Fitting a nanobody to a BRCT domain-containing protein

How does a binder grip a surface where oily side chains lie among charged ones? Covering nonpolar groups pays, but taking water away from a charge is costly unless a partner replaces it. This site on a BRCT domain-containing protein from Chloroflexota poses both problems across helix, strand and loop.

The target: MESSPSLMELAARRKKQFRILIAENTIYPLATITYHGPSPDLATKIIVGILPAVDQSPIIKEWSGEGIAEDVDSAREISFFVKQHGAERVITSEWVLSCSHVEGVDYPEGEECPQCPAWQGIKSS

The starting nanobody: QVQLVESGGGMVQPGGSLRLSCAASGFTFSDYNMSWVRRAPGKGPEWVSTIQAFLDITSYADSVKGRFTISRDNAKNTLYLQMNSLKPEDTALYYCTASRNPGRVKDIGRFDYWGQGTQVTVSS

The predicted pose of the binder on its target:
Amino acid sequence: MESSPSLMELAARRKKQFRILIAENTIYPLATITYHGPSPDLATKIIVGILPAVDQSPIIKEWSGEGIAEDVDSAREISFFVKQHGAERVITSEWVLSCSHVEGVDYPEGEECPQCPAWQGIKSS
Amino acid sequence: QVQLVESGGGMVQPGGSLRLSCAASGFTFSDYNMSWVRRAPGKGPEWVSTIQAFLDITSYADSVKGRFTISRDNAKNTLYLQMNSLKPEDTALYYCTASRNPGRVKDIGRFDYWGQGTQVTVSS
Repeated sequence: MESSPSLMELAARRKKQFRILIAENTIYPLATITYHGPSPDLATKIIVGILPAVDQSPIIKEWSGEGIAEDVDSAREISFFVKQHGAERVITSEWVLSCSHVEGVDYPEGEECPQCPAWQGIKSS
Repeated sequence: QVQLVESGGGMVQPGGSLRLSCAASGFTFSDYNMSWVRRAPGKGPEWVSTIQAFLDITSYADSVKGRFTISRDNAKNTLYLQMNSLKPEDTALYYCTASRNPGRVKDIGRFDYWGQGTQVTVSS
């Protein structure tokens, strides 16, 4: 089977995904953090996107693993990544973004679910 | 031997201010997300505010946004809640809590450690 999208494709997806969440007068650089998993109770992936400016492509990095939301080393790495890029404003999802499909069962381990948009359930309000 | 000890509660008139403190010991304070949860008389617990570890991302219940400010001082192992423009409906026992799950900031059933609470009373 074909592998996951390239880093450039992931960055393009991230910019599209966050366009609804980002207020027009947001201060850049901006960091965006989302939690993903097979259910609201289990985060298995954290995606961090750095938006250097309103019209620039985001820089994307992922952390994955069972219990990733409780992993202190990963949280520390995320903090360093955000600070390394000078982002002072951080936007996070309020809950785990989940779908009914299971990583490693319904789609390949290490990839995103092709049937579930990462932003389903995110409100524009 | 985890301890979370709240202080700073008391009686205040509507419109007044209070600052709550929570002294933490027995765990690595800087690694934990810290929250305030309140329980009004005859009601179940209600999440008030969270400050996340490392990046200090803050969030608030709609009922307190703009009036309450959560903060932490990792060097002193202390959590704070500045409460301004207090209303009678803010009367409650306020608990300091700790959790590792940032994606669950509102799910108080999954908080790891709880303090004993400090009483805030806003008299009409």

Every structure and binding outcome here is a computed prediction, not a measurement. Numbering runs sequentially along each chain, without an antibody scheme. Substitutions are always in the binder, and each design is compared with its parent, the best design so far.

1. Binder R100, in CDR3, rests against E70 in a target loop. Would R100H outcompete the parent? Plausibly not; the two are predicted to be evenly matched, so the parent stays. Histidine only grazes target A69, E70 and V72, which suggests that the arginine's contact contributes little here.

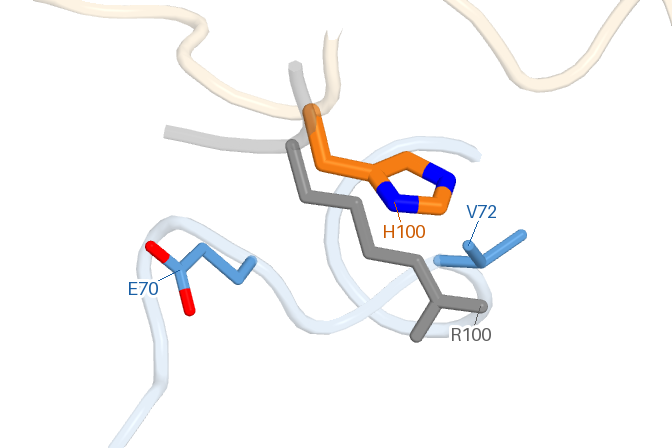
R100H near target E70 and V72, with the old side chain gray, the new one orange and target residues blue. Only one of the repeated predictions is pictured each time, with dashes for its possible hydrogen bonds; only those that persist from model to model count as bonds in the text.

2. In CDR2, L55 lies against S79 and V82 of the target helix. Does L55T do anything to binding? Yes, it is predicted to weaken it. No reliable pose emerges, but the shorter, more polar threonine probably cannot cover the helix as leucine does.

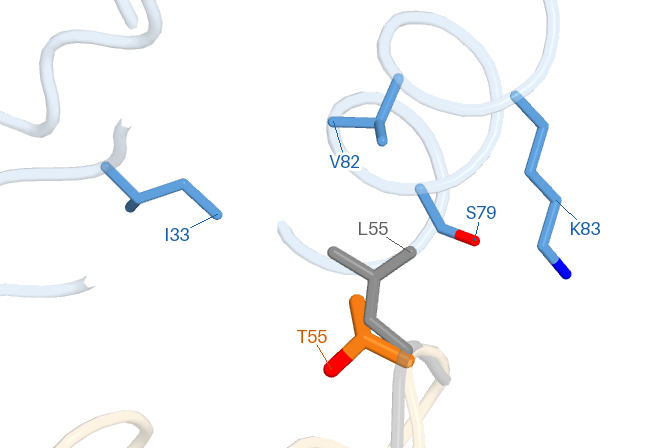
L55T laid onto the parent's pose, beside target S79, V82 and K83.

3. In CDR3, R104 touches target D41 and hydrogen bonds to its backbone, while K106 forms a salt bridge with target E94. Should you prioritize R104L/K106Y? No, predicted binding falls, and the nanobody's placement becomes uncertain. Removing two positive charges beside acidic loops is a likely cause, though neither substitution can be blamed alone.

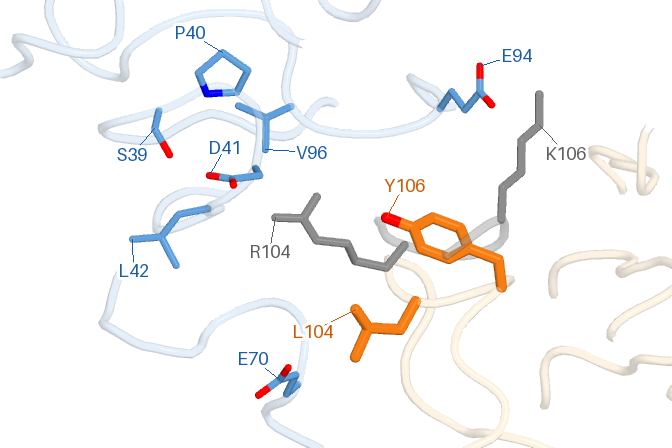
R104L/K106Y with target D41, E70 and E94.

4. Binder F54, in CDR2, sits on the target helix at V72, A75 and R76, and its neighbor L55 meets target S79 and V82. Would F54Y/L55P beat the parent? No, it is expected to lose, and its contacts cannot be assigned. The added hydroxyl may be awkward to bury, or proline may distort the loop.

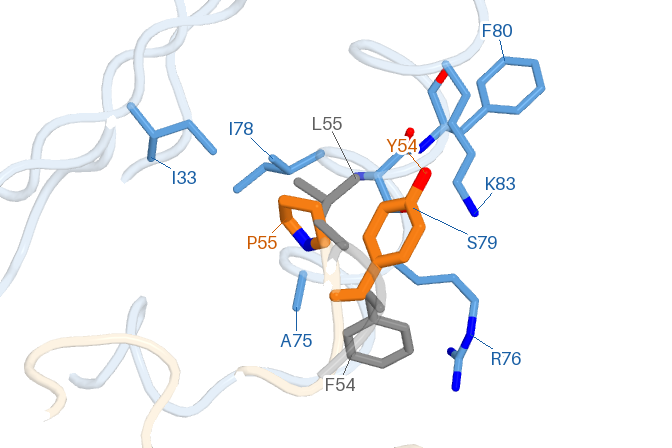
F54Y/L55P overlaid on the parent's pose, with target A75, R76, S79 and K83.

5. Also in CDR2, I57 contacts target V90, on a strand, and T92. Does I57L change binding at all? Not really; the prediction is neutral, and isoleucine stays. Leucine keeps the contact with target V90 but not T92, so the exact branching seems to matter little.

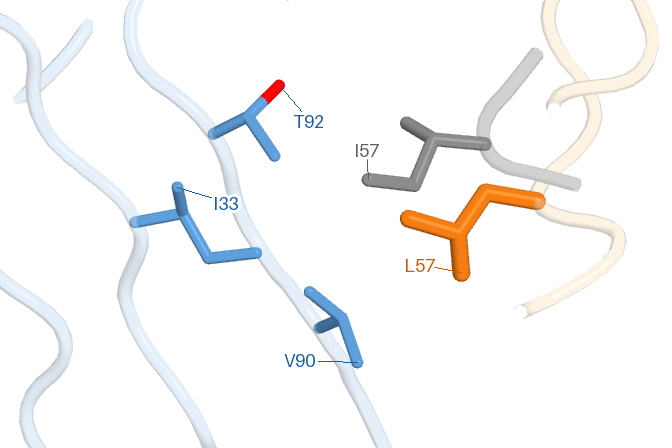
I57L beside target I33, V90 and T92.

6. The ring of binder F54 covers target V72, A75 and R76. Is F54Q one to make first? No, modelled binding drops. There is no dependable pose to inspect, but a flexible polar amide is plausibly a poor replacement for a flat nonpolar face.

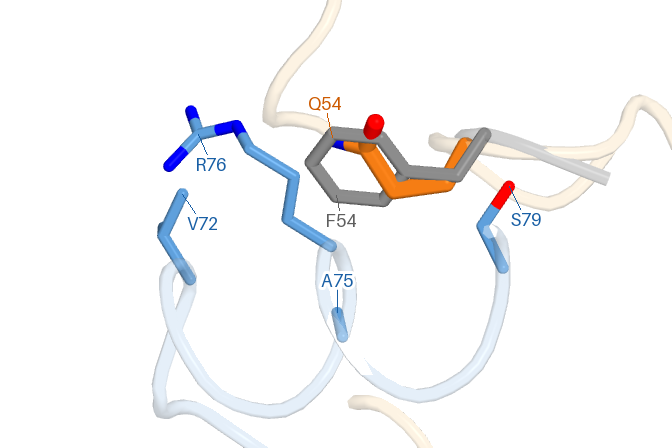
F54Q placed in the parent's pose, against target V72, A75, R76 and S79.

7. In CDR3, P102 touches target Y35 and A69, and K106 pairs with target E94. Would P102Y/K106P outcompete the parent? Yes, it is predicted to, and it becomes the new parent. Binder Y102 makes a hydrogen bond involving backbone with target Y35 and a backbone-to-backbone one with A69, and lies along target A69, E70, D71, V72 and A75. Binder R100 also reaches target V72, while P106 finds no lasting partner. The tyrosine's contacts may outweigh the lost salt bridge, but this comparison cannot separate the two substitutions.

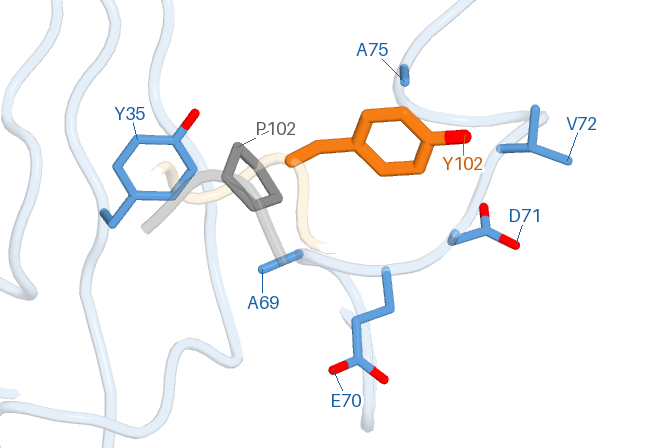
P102Y among target Y35, A69, E70, D71, V72 and A75.

8. Binder F54 still rests on target V72, A75 and R76. Does F54I affect binding? Yes, it is predicted to weaken it greatly, leaving no clear pose. Isoleucine is nonpolar too, so the helix seems to need the ring's breadth or shape as well as its oiliness.

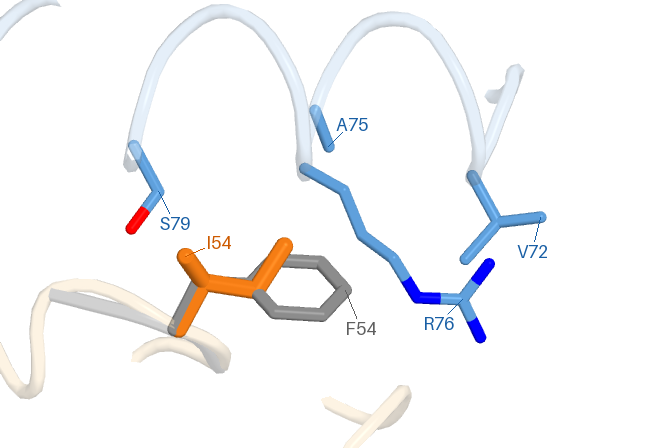
F54I superimposed on the parent's pose, with target V72, A75, R76 and S79.

9. Binder F54 covers target V72, A75 and R76, and binder L55 now meets target S79, V82 and K83. Should F54N/L55E move up your list? No, computed binding falls sharply, and the complex has no trustworthy arrangement. Glutamate could in principle pair with target K83, but making both positions polar probably sacrifices too much nonpolar contact.

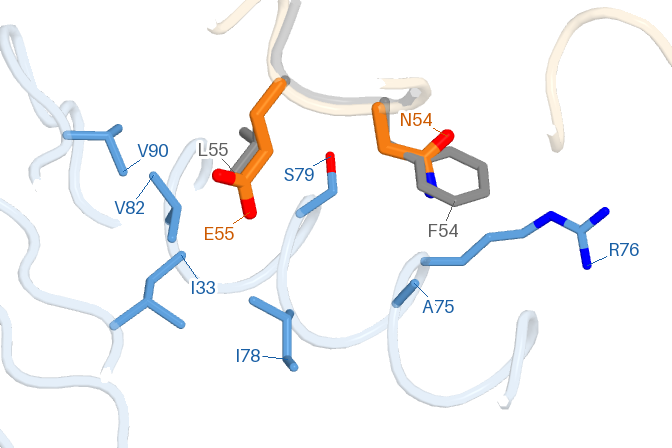
F54N/L55E laid onto the parent's pose, near target A75, R76, S79 and V82.

10. Binder P106 has no persistent contact with the target. Would P106K win against the parent? Yes, by a wide predicted margin, and it is carried forward. The restored lysine lies against target E94 and renews the salt bridge, the likely source of the gain, although binder Y102 loses touch with target D71. This parent differs from the start only by P102Y, so the tyrosine earns the credit in design 7, where it masked a harmful companion.

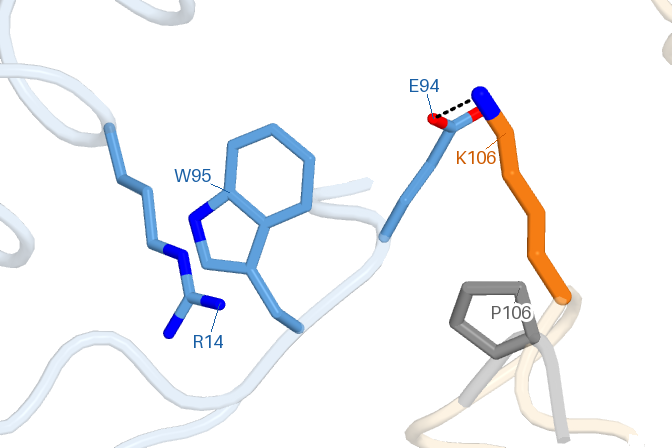
P106K with target R14, E94 and W95.

11. In CDR3, N101 leans on target E70, while Y102 hydrogen bonds with target Y35 and A69 and also contacts E70, V72 and A75. Does N101R/Y102V alter binding? Yes, the prediction is much weaker. Binder R101 gains a salt bridge with target E70, but V102 merely touches target Y35 and A69, and a bridge from binder R110 to target D41 disappears. The new charge pair apparently cannot repay those losses, though each substitution's share is unknown.

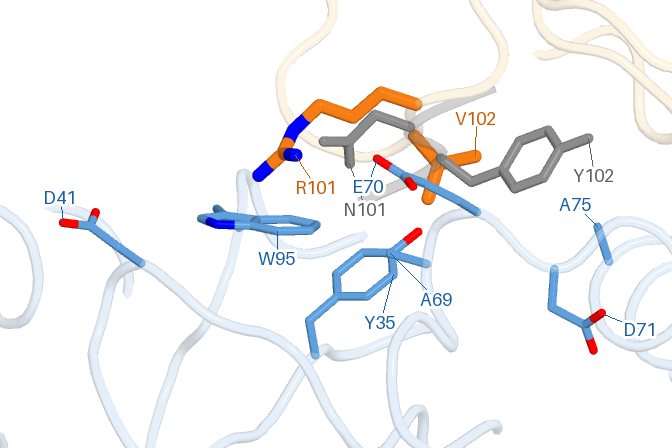
N101R/Y102V with target Y35, D41, A69 and E70.

12. Binder L55 lies on target S79, V82 and K83, and binder Y102 spans from target Y35 and A69 to the helix. Does L55I/Y102V deserve priority? No, expected binding falls steeply, with no settled pose. Sharing Y102V with the previous design makes the lost tyrosine a suspect, but isoleucine's different branching may also hurt.

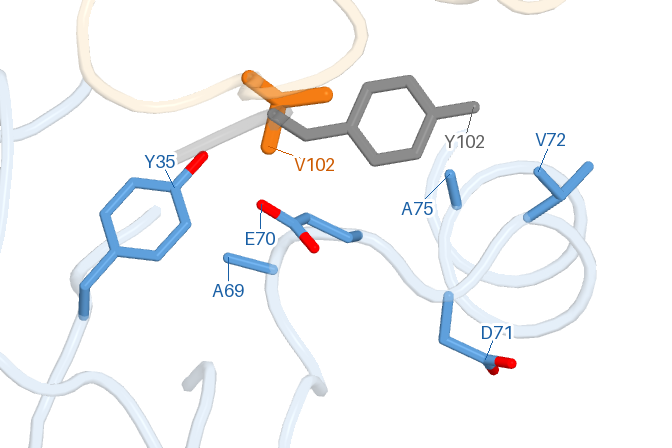
Y102V beside target Y35, A69, E70, V72 and A75.

13. G103, in CDR3, has no side chain and only brushes target Y35, A69, E94, W95 and V96. Would G103M outcompete the parent? Yes, it is modelled to bind better and takes over as parent. Methionine settles against target Y35, E94, W95 and V96, and its flexible nonpolar chain probably fills space that glycine leaves empty.

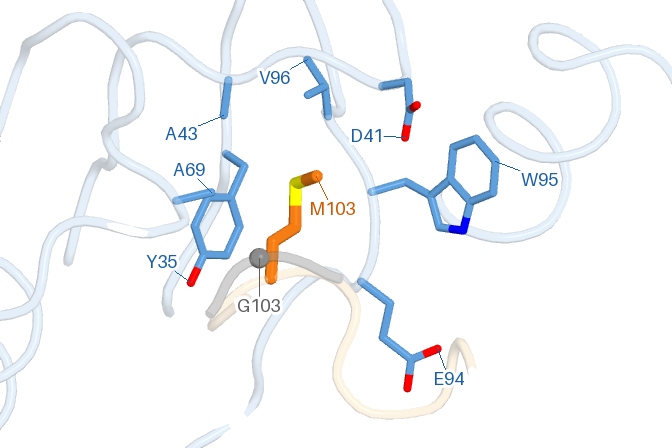
G103M among target Y35, A69, E94, W95 and V96.

14. Binder N101 now both touches target E70 and hydrogen bonds to it. Does N101I make any difference? Yes, predicted binding weakens. Isoleucine keeps the contact without the hydrogen bond, plausibly leaving the carboxylate less well satisfied. The loop's other contacts shift too: binder Y102 and M103 gain target A69, M103 leaves target E94 and W95, and binder R104 forms a backbone-to-backbone hydrogen bond with target E94.

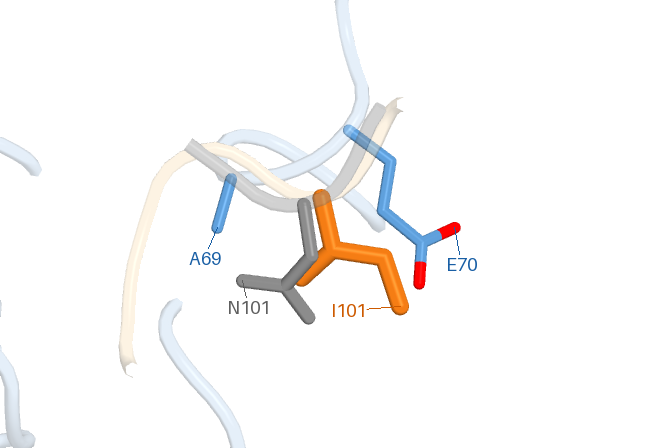
N101I next to target A69 and E70.

15. In CDR1, D31 touches target V72 and forms a salt bridge with target R76. Should you prioritize D31E? There is no particular reason to; computed binding is about the same, and aspartate stays. Glutamate makes both contacts, suggesting that this charge pair tolerates a longer side chain.

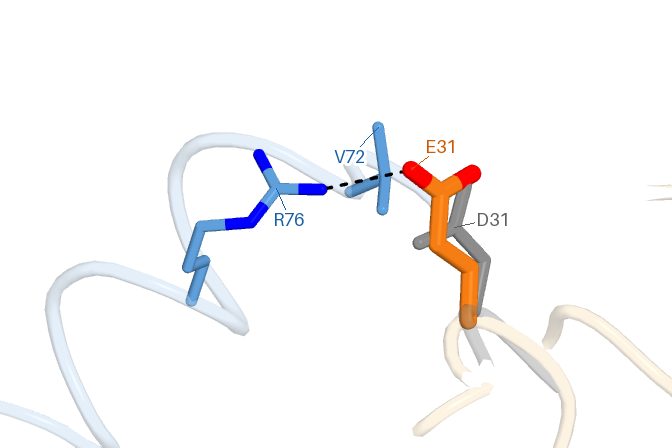
D31E with target V72 and R76.

16. Binder F54 now covers target V72, A75, R76 and S79, with a backbone hydrogen bond to target K83. Would F54E outcompete the parent? No, it is predicted to lose badly, and no pose is convincing. Even with target R76 nearby, a carboxylate probably pays heavily for leaving water and cannot replace the ring's surface.

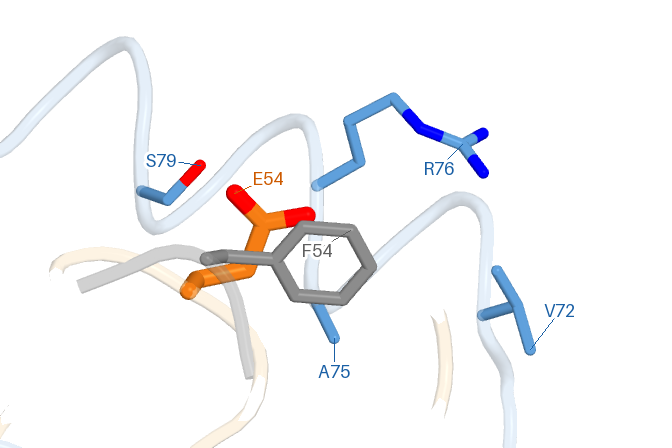
F54E set into the parent's pose, beside target V72, A75, R76 and S79.

The best overall is design 13, which carries P102Y/G103M and is predicted to bind far better than the start, with a well-defined interface.

Its sequence: QVQLVESGGGMVQPGGSLRLSCAASGFTFSDYNMSWVRRAPGKGPEWVSTIQAFLDITSYADSVKGRFTISRDNAKNTLYLQMNSLKPEDTALYYCTASRNYMRVKDIGRFDYWGQGTQVTVSS

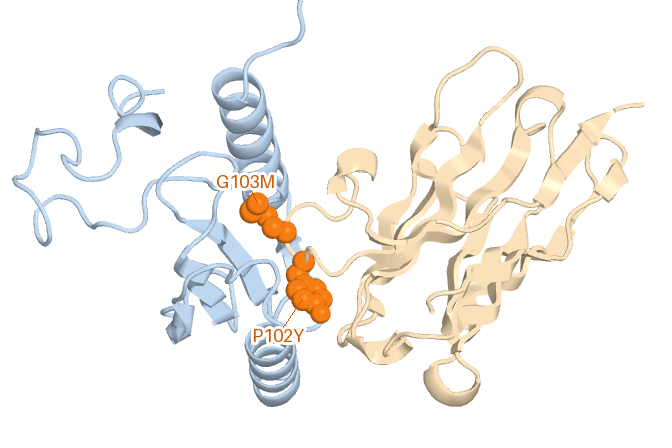
The whole final complex, with the target pale blue, the binder pale orange and the side chains of binder Y102 and M103 as orange spheres.

So what does this target want? Along its helix, the predictions favor phenylalanine at binder position 54 and leucine at 55. In CDR3 they favor tyrosine at 102, reaching from target Y35 to the helix, methionine at 103 against target Y35, W95 and V96, and a hydrogen-bonding asparagine at 101 facing target E70.

Around this core, they favor lysine at binder position 106 to pair with target E94. The modelled complex also pairs binder R110 with target D41, and binder D31 with target R76. The binder has some latitude, since glutamate at 31, leucine at 57 and histidine at 100 each look neutral. The predictions argue against replacing the ring at 54 with a polar, charged or branched side chain, shortening the leucine at 55, putting isoleucine at 101, or stripping positive charge from CDR3, and both designs with valine at 102 fare poorly.